User: How can a small helical binder grip a surface where charged arginines lie among valines, prolines and a tryptophan? The target is an F420-dependent oxidoreductase from Actinomycetes, and the binder is a 63-residue minibinder.

Target: MSESRTPDSTPTADLLTPDLRRLLARPNPCVMATLRRDGSPVTVPTWYRLVGDRIHLNLDAGRVRLQHLRRDPRVALSVVEADDWYSHVSIQGRITEIAEDPDLSGIDALARHYTDQPYPVRDRARVDAWVEIERVHTWGSAARS

Starting binder: DDEELQEQKDQLIEVVMASVTPKVDPEKAQQIDDFLESADFPGPEAFRRVIEEVMERFGFLSR

The predicted pose of the binder on its target:
């Protein structure tokens, strides 16, 4: 089968329709879910960027959610269009890359995306984390493609 | 436990910093982050008081 919406083998390019890319390309509100050791979910609001076919995240290196991701790379994101509460996407995926951000260029890219300014806090260690998208469910304008 | 309290503190810091970053100059944002990162966070019931202290200490009032 060249297409599947249930197994994790669906190519990411097929999941990212033009309307979904348009929603994800904007600095919309996003909530991220990670898993504790016992499998229970924890959520946190966070910034994101769509870069190619991956979601870019950046975390302060001291956050507990980074410990969650290093143990269990599964992640879920909820992205809501800022100007239309009925347009949103639920994303399931996994972290496939975590890299140090020693010059803070990763967090600066997110900060410029959301605020038009570099990130103001310069004295804490950060990491980039990259999400490979495995499944999406879309509503409203994100679903029109 | 201590890890859940740190998760709650992490969430507080994320929300406050996302909110203040576009609204204050970088020096004040750094000061707010320093305060939040160093604050003693005794439990979830303290969340509102910490936010209120940031609003008062850093001249951050809602109208």
């Amino acid at each position: 089968m060249s297409e599947s919406r249930t197994p994790d083998s669906t190519p990411t390019a097929d999941l990212l329709t033009p309307d979904l890319r348009r929603l994800l390309a904007r600095p919309n509100p996003c909530v991220m879910a990670t898993l504790r050791r016992d499998g229970s979910p924890v959520t946190v609001p966070t910034w994101y960027r769509l870069v190619g076919d991956r979601i870019h995240l950046n975390l302060d290196a001291g956050r507990v959610r980074l410990q969650h991701l290093r143990r269990d790379p599964r992640v879920a994101l909820s992205v809501v269009e800022a100007d239309d509460w009925y347009s949103h996407v639920s994303i399931q995926g996994r972290i496939t890359e975590i890299a140090e951000d020693p010059d803070l260029s990763g967090i600066d890219a997110l900060a410029r995306h959301y605020t038009d300014q570099p990130y103001p806090v310069r004295d804490r260690a950060r990491v980039d984390a990259w999400v490979e998208i495995e499944r999406v469910h879309t509503w409203g304008s994100a679903a029109r493609s | 436990d201590d890890e859940e309290l740190q998760e709650q503190k992490d969430q507080l810091i994320e929300v406050v910093m996302a909110s203040v970053t576009p609204k204050v100059d970088p020096e004040k944002a750094q000061q707010i982050d320093d305060f939040l990162e160093s604050a003693d966070f005794p439990g979830p019931e303290a969340f509102r008081r910490v936010i209120e202290e940031v609003m008062e200490r850093f001249g951050f009032l809602s109208r």

Expert: It has to balance pairing charges, which costs them some of their water, against covering nonpolar surface. Each round compares a variant with the parent, the best design so far. All structures and outcomes here are computed predictions about the interface, not measurements.

User: What does changing the binder's glutamate 7 to arginine do?

Expert: Glu7, in helix 1, forms a salt bridge with target Arg36, hydrogen bonds to His68 and lies against Val42 and Val64. With the replacement, predicted binding is greatly reduced. No reliable bound arrangement emerges, perhaps because a long, positive side chain fits poorly beside Arg36.

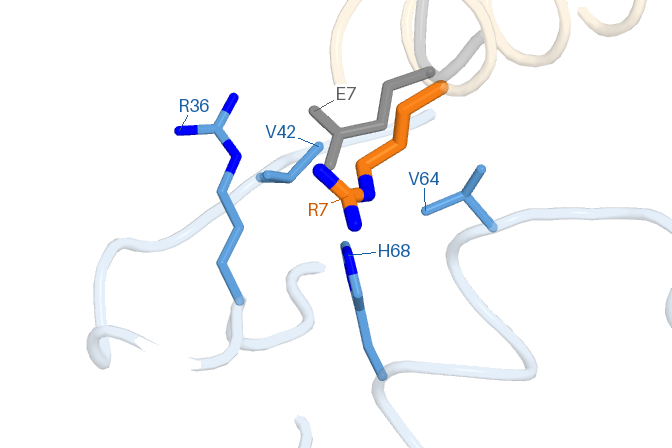
Glutamate 7 (gray) to arginine (orange), overlaid on the parent's pose, with target Arg36, Val42, Val64 and His68 in blue. These views use one predicted model apiece and draw its polar contacts as dashes; a bond that most other predictions lack is treated as absent in the text.

User: And glutamate 7 to tryptophan, with aspartate 33 to isoleucine?

Expert: Glu7 has those same partners, while the binder's Asp33, in helix 2, touches target Val121 near the like-charged Asp123. The pair ranks far worse. The binder cannot be placed with confidence; tryptophan may be too bulky, but either replacement could be responsible.

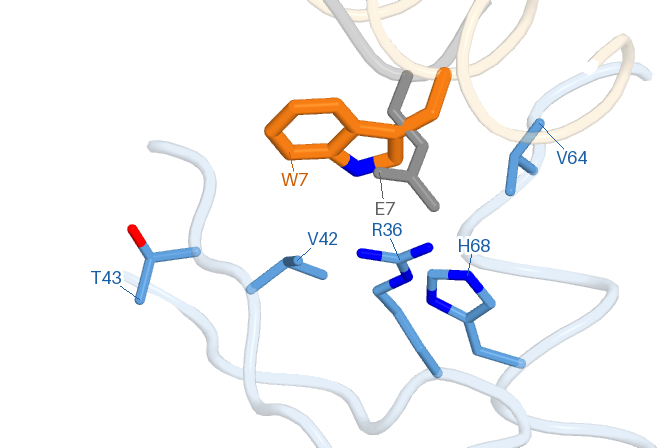
Glutamate 7 to tryptophan, with target Arg36, Val42, Thr43, Val64 and His68.

User: What about glutamate 7 to aspartate?

Expert: This shortens the acid that spans target Arg36, Val42, Val64 and His68. Predicted affinity decreases. Asp7 keeps the salt bridge and Val64 but loses Val42 and His68. Although binder Glu3 now pairs with target Arg36 and binder Pro26 meets target Pro120, the lost reach seems to matter more.

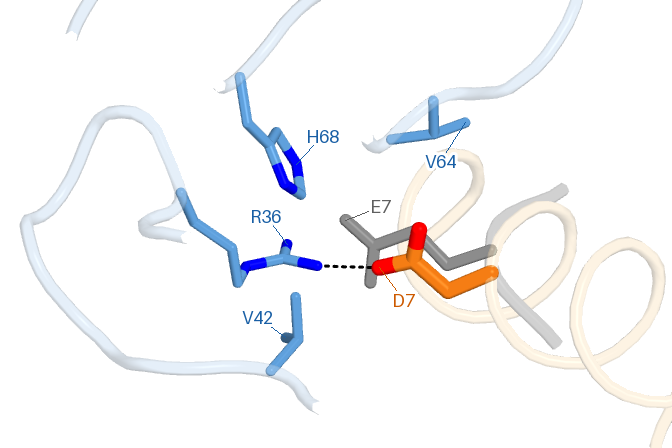
Glutamate 7 to aspartate, with target Arg36, Val42, Val64 and His68.

User: How does glutamate 7 to isoleucine fare alongside glutamate 14 to aspartate?

Expert: Glu7 still sits between target Arg36, His68 and the two valines, and binder Glu14 touches target Val44 and pairs with Arg63 and Arg65. Predicted binding is improved, and this becomes the parent. Ile7 gives up the polar contacts but covers both Val42 and Val64, while Asp14 keeps both salt bridges and leans on Arg63 instead of Val44. A branched hydrocarbon plausibly suits the valines, though the credit cannot be divided.

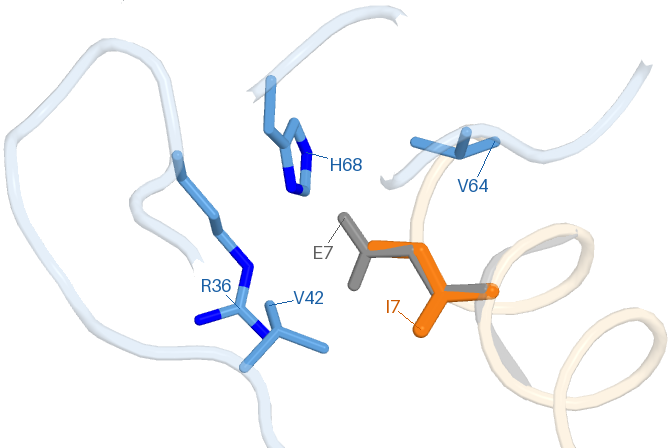
Glutamate 7 to isoleucine, with target Arg36, Val42, Val64 and His68.

User: What of valine 15 to threonine with glutamate 37 to arginine?

Expert: Val15 rests on target Pro45, and Glu37 bridges to target Arg63 and Arg124, close to Asp60. The calculation disfavors the pair. Thr15 has no lasting contact, Arg37 lies against Arg124 with both bridges gone, and binder Ala18 loses target Trp47. Charge repulsion is a likely cause, though it is not isolated.

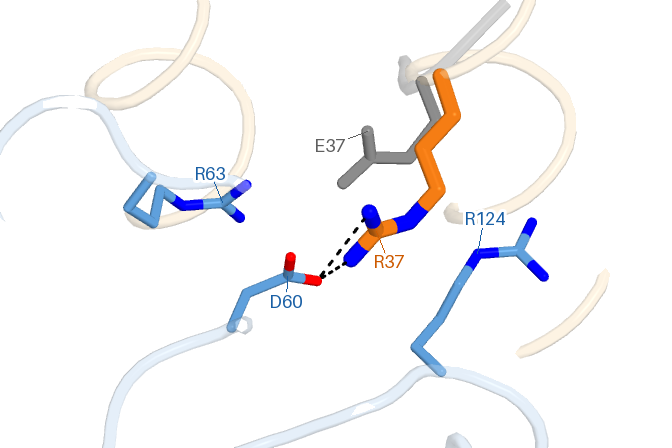
Glutamate 37 to arginine, with target Asp60, Arg63 and Arg124.

User: And aspartate 10 to asparagine?

Expert: Asp10 lies along target Arg63 and hydrogen bonds to the backbone of Val64. Predicted binding is essentially unchanged, so the parent stays. Asn10 makes the same contacts, suggesting that the charge is dispensable here.

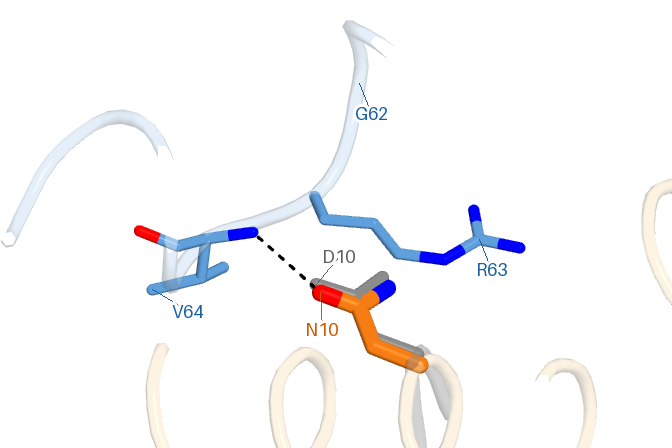
Aspartate 10 to asparagine, with target Gly62, Arg63 and Val64.

User: What happens with alanine 18 to isoleucine?

Expert: Ala18, in helix 1, touches target Trp47. Predicted affinity increases, and the replacement is carried forward. Ile18 reaches target Thr46 as well as Trp47, and binder Glu3 gains a salt bridge with target Arg36. The larger nonpolar side chain probably fills space beside the tryptophan that a methyl group leaves open.

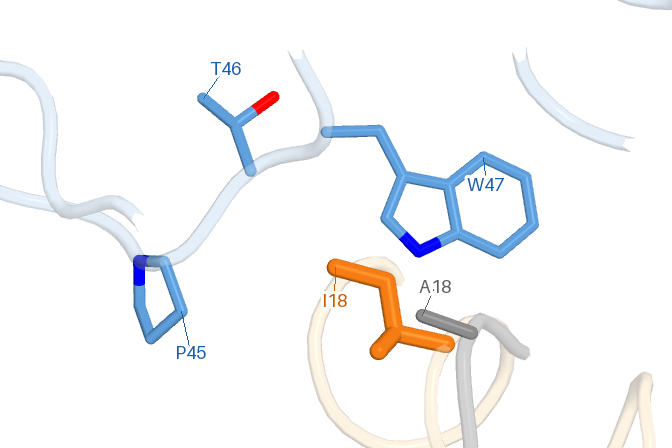
Alanine 18 to isoleucine, with target Pro45, Thr46 and Trp47.

User: How about glutamate 4 to leucine with valine 54 to leucine?

Expert: Glu4 forms a salt bridge with target Arg36, while Val54, in binder helix 3, has no persistent target contact. The variant ranks better, and both replacements enter the parent. Leu4 lies against Arg36, and Leu54 stays off the interface. Arginine's hydrocarbon stem and flat head can accommodate a nonpolar neighbor, which may explain the gain, but Leu54 could also contribute through the binder's fold.

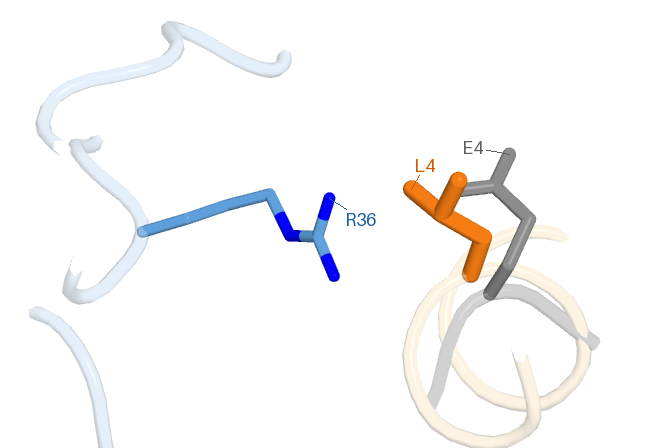
Glutamate 4 to leucine, with target Arg36.

User: What does proline 22 to leucine do?

Expert: Pro22, late in helix 1, sits against target Thr115. Predicted affinity is much lower with leucine. There is no dependable complex to inspect, but proline's compact ring or its constraint on the backbone may be needed here.

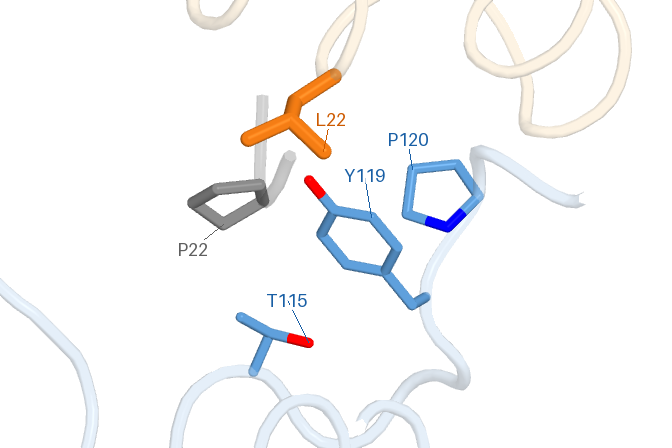
Proline 22 to leucine, overlaid on the parent's pose, with target Thr115, Tyr119 and Pro120.

User: And threonine 21 to serine with valine 50 to threonine?

Expert: In this parent Thr21 touches target Trp47 and Pro120, and Val50, in binder helix 3, has no regular partner on the target. Predicted binding is reduced. Ser21 keeps Pro120 but loses Trp47, and Thr50 remains off the interface. The cost could come from the missing methyl group at 21 or from a polar group unsettling helix 3.

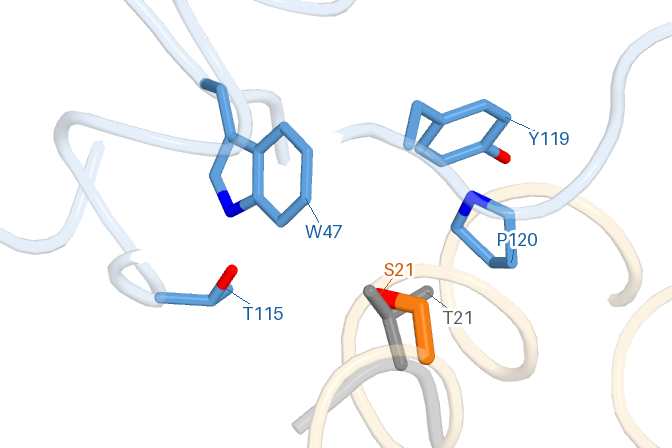
Threonine 21 to serine, with target Trp47, Thr115, Tyr119 and Pro120.

User: What if threonine 21 to serine comes with valine 15 to threonine?

Expert: Thr21 and Val15 together cover target Trp47, Pro120 and Pro45. This variant ranks about level with the parent and is not kept. Ser21 again loses Trp47 and Thr15 only grazes Pro45, but binder Ile18 picks up Pro45 and binder Ile7 reaches target Arg36, possibly compensating. This points toward Arg37 and Thr50 as the binder's liabilities in the earlier pairs, without proving it.

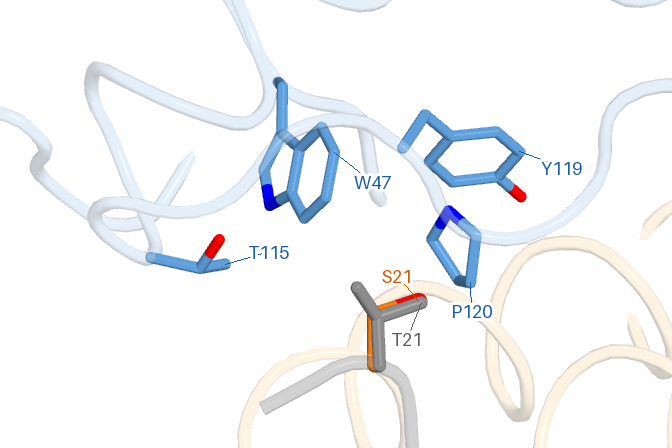
Threonine 21 to serine, with target Trp47, Thr115, Tyr119 and Pro120.

User: What about serine 19 to arginine with glutamine 30 to arginine?

Expert: Ser19 makes no lasting target contact. Gln30, in helix 2, touches target Val121 and hydrogen bonds to Asp123 and the backbone of Arg122. Predicted affinity is about the same, and the parent stands. Arg19 finds no steady partner, while Arg30 lies over target Pro120 and Val121 and bonds to the Pro120 backbone. Binder Ile18 also gains target Pro45. One set of contacts apparently substitutes for another.

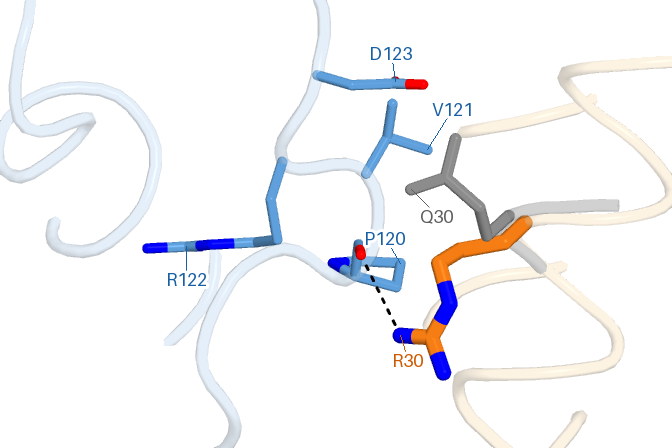
Glutamine 30 to arginine, with target Pro120, Val121, Arg122 and Asp123.

User: And valine 15 to alanine with proline 22 to leucine?

Expert: Val15 meets target Pro45, and Pro22 meets target Thr115. The calculation strongly disfavors this combination. Ala15 hardly reaches Pro45, yet Leu22 still touches Thr115, and binder Asp14, Ile18 and Thr21 gain target Val44, Pro45 and Thr115, respectively. The contacts do not explain so large a drop; both rounds containing Leu22 fare badly, which casts suspicion on it.

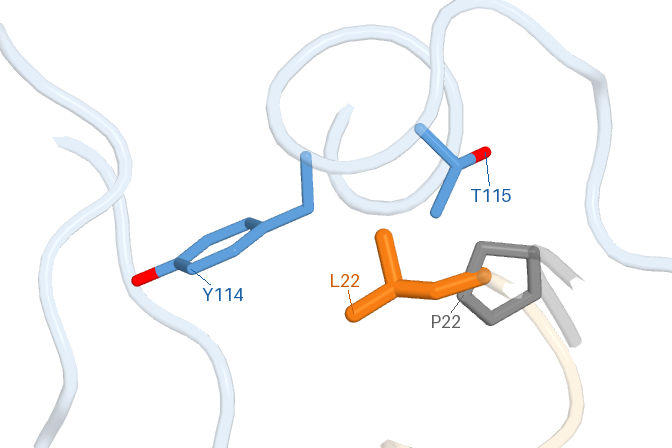
Proline 22 to leucine, with target Tyr114 and Thr115.

User: How does aspartate 33 to glutamate do with aspartate 34 to isoleucine?

Expert: Both aspartates sit near the negative charge of target Asp123, and Asp33 touches Val121. The variant ranks worse. Glu33 keeps Val121 and gains a salt bridge with target Arg124, but now lies near Asp60 as well as Asp123. Ile34 has no stable contact, and binder Gln30 slips off Val121. Those costs may outweigh the new bridge.

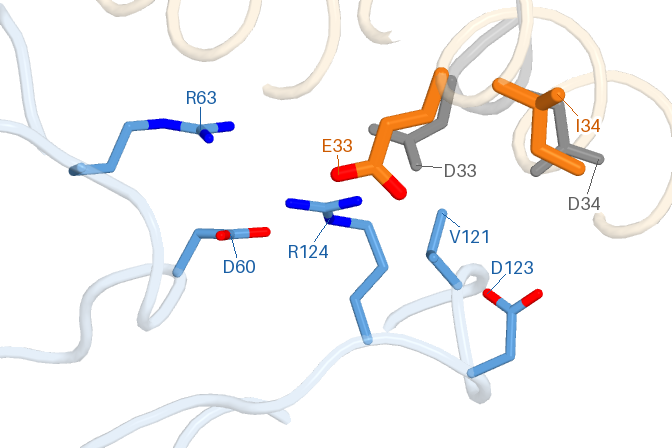
Aspartate 33 to glutamate and aspartate 34 to isoleucine, with target Asp60, Arg63, Val121, Asp123 and Arg124.

User: What of leucine 4 to aspartate with isoleucine 7 to glutamate?

Expert: Leu4 rests against target Arg36, and Ile7 against Val42 and Val64. Predicted affinity is lower. Glu7 recovers its bonds to target Arg36 and His68 and keeps Val64, but misses Val42. Asp4 scarcely meets Arg36, and binder Asp1 loses its bridge to that arginine. Nonpolar coverage seems worth more here than extra acids around one positive charge.

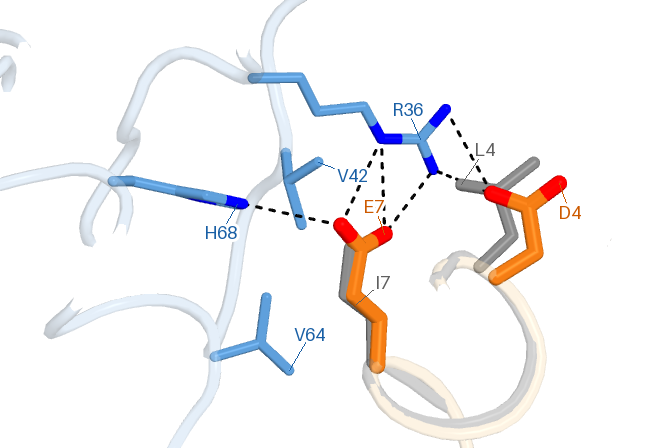
Isoleucine 7 to glutamate and leucine 4 to aspartate, with target Arg36, Val42, Val64 and His68.

User: And glutamine 6 to arginine?

Expert: Gln6, in helix 1, leans on target Val64. The ranking hardly moves, and the parent is retained. Arg6 only brushes Val64, so this contact probably contributes little.

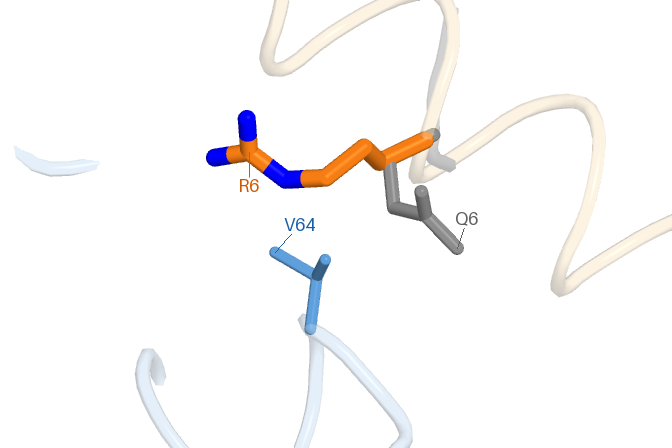
Glutamine 6 to arginine, with target Val64.

User: What does glutamine 30 to arginine do alone?

Expert: Gln30 touches target Val121 and hydrogen bonds with Arg122 and Asp123. Predicted binding is about unchanged, so glutamine stays. This time Arg30 merely skims Val121, suggesting that the glutamine's hydrogen bonds add little net benefit.

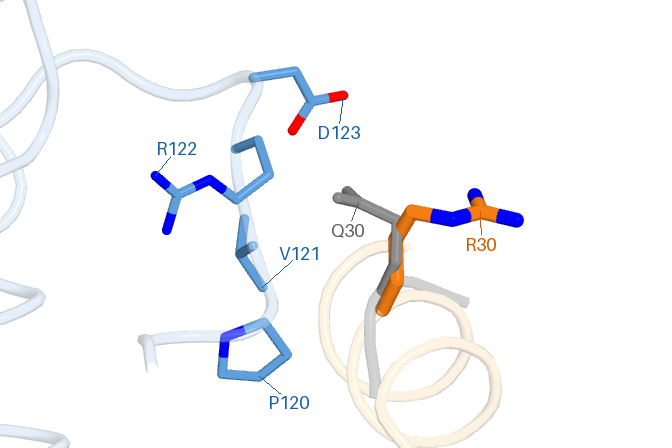
Glutamine 30 to arginine, with target Pro120, Val121, Arg122 and Asp123.

User: How about isoleucine 7 to threonine with proline 26 to tyrosine?

Expert: Ile7 covers target Val42 and Val64, while Pro26, in helix 2, just grazes target Pro120. Predicted affinity decreases sharply. Tyr26 spreads across target Pro118, Tyr119 and Pro120 and bonds to the Pro118 backbone, but Thr7 loses Val64 and binder Leu4 leaves target Arg36. The smaller, polar threonine may loosen helix 1, or the tyrosine may shift the binder; the effects cannot be separated.

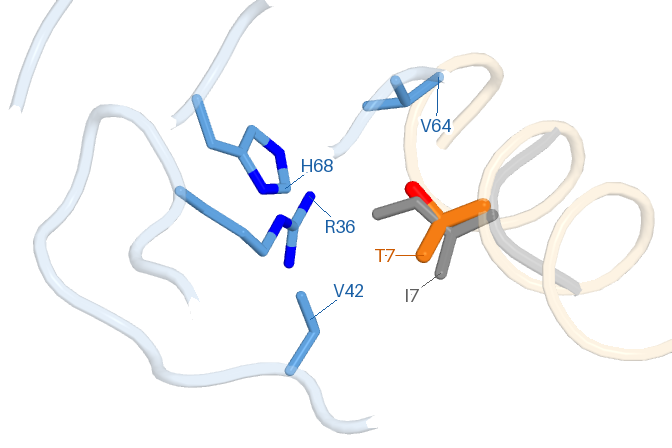
Isoleucine 7 to threonine, with target Arg36, Val42, Val64 and His68.

User: Which design ranks best overall?

Expert: It is the current parent: DDELLQIQKDQLIDVVMISVTPKVDPEKAQQIDDFLESADFPGPEAFRRVIEELMERFGFLSR

It carries glutamate 4 to leucine, glutamate 7 to isoleucine, glutamate 14 to aspartate, alanine 18 to isoleucine and valine 54 to leucine. It ranks far better than the start, and its interface is predicted with confidence.

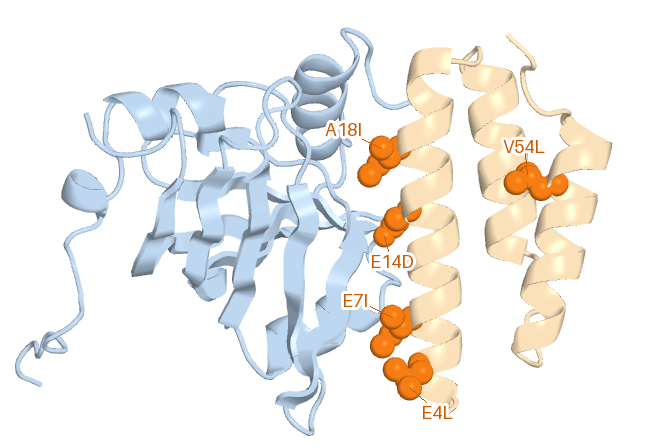
The final complex, with the target pale blue, the binder pale orange and side chains that differ from the start as orange spheres.

User: So what does this target want from a binder?

Expert: The predictions favor medium-sized nonpolar side chains along helix 1: Leu4 against target Arg36, Ile7 across target Val42 and Val64, and Ile18 against target Thr46 and Trp47. Only Ile18's benefit is shown by a single replacement. They also favor acids at binder positions 14 and 37, facing target Arg63, Arg65 and Arg124, and proline at 22, beside target Thr115.

Binder position 10 bonds to the target backbone as either aspartate or asparagine. Binder Gln11 also makes a backbone bond, though its importance is untested. Positions 6, 19 and 30 tolerate arginine.

The calculation disfavors arginine or aspartate at binder position 7 and leucine at 22. Paired replacements also caution, less firmly, against tryptophan or threonine at 7, acids at both 4 and 7, arginine at 37, threonine at 50, and glutamate at 33 with isoleucine at 34. An added salt bridge or hydrogen bond does not by itself ensure higher predicted affinity, particularly when nonpolar contact is lost along the way.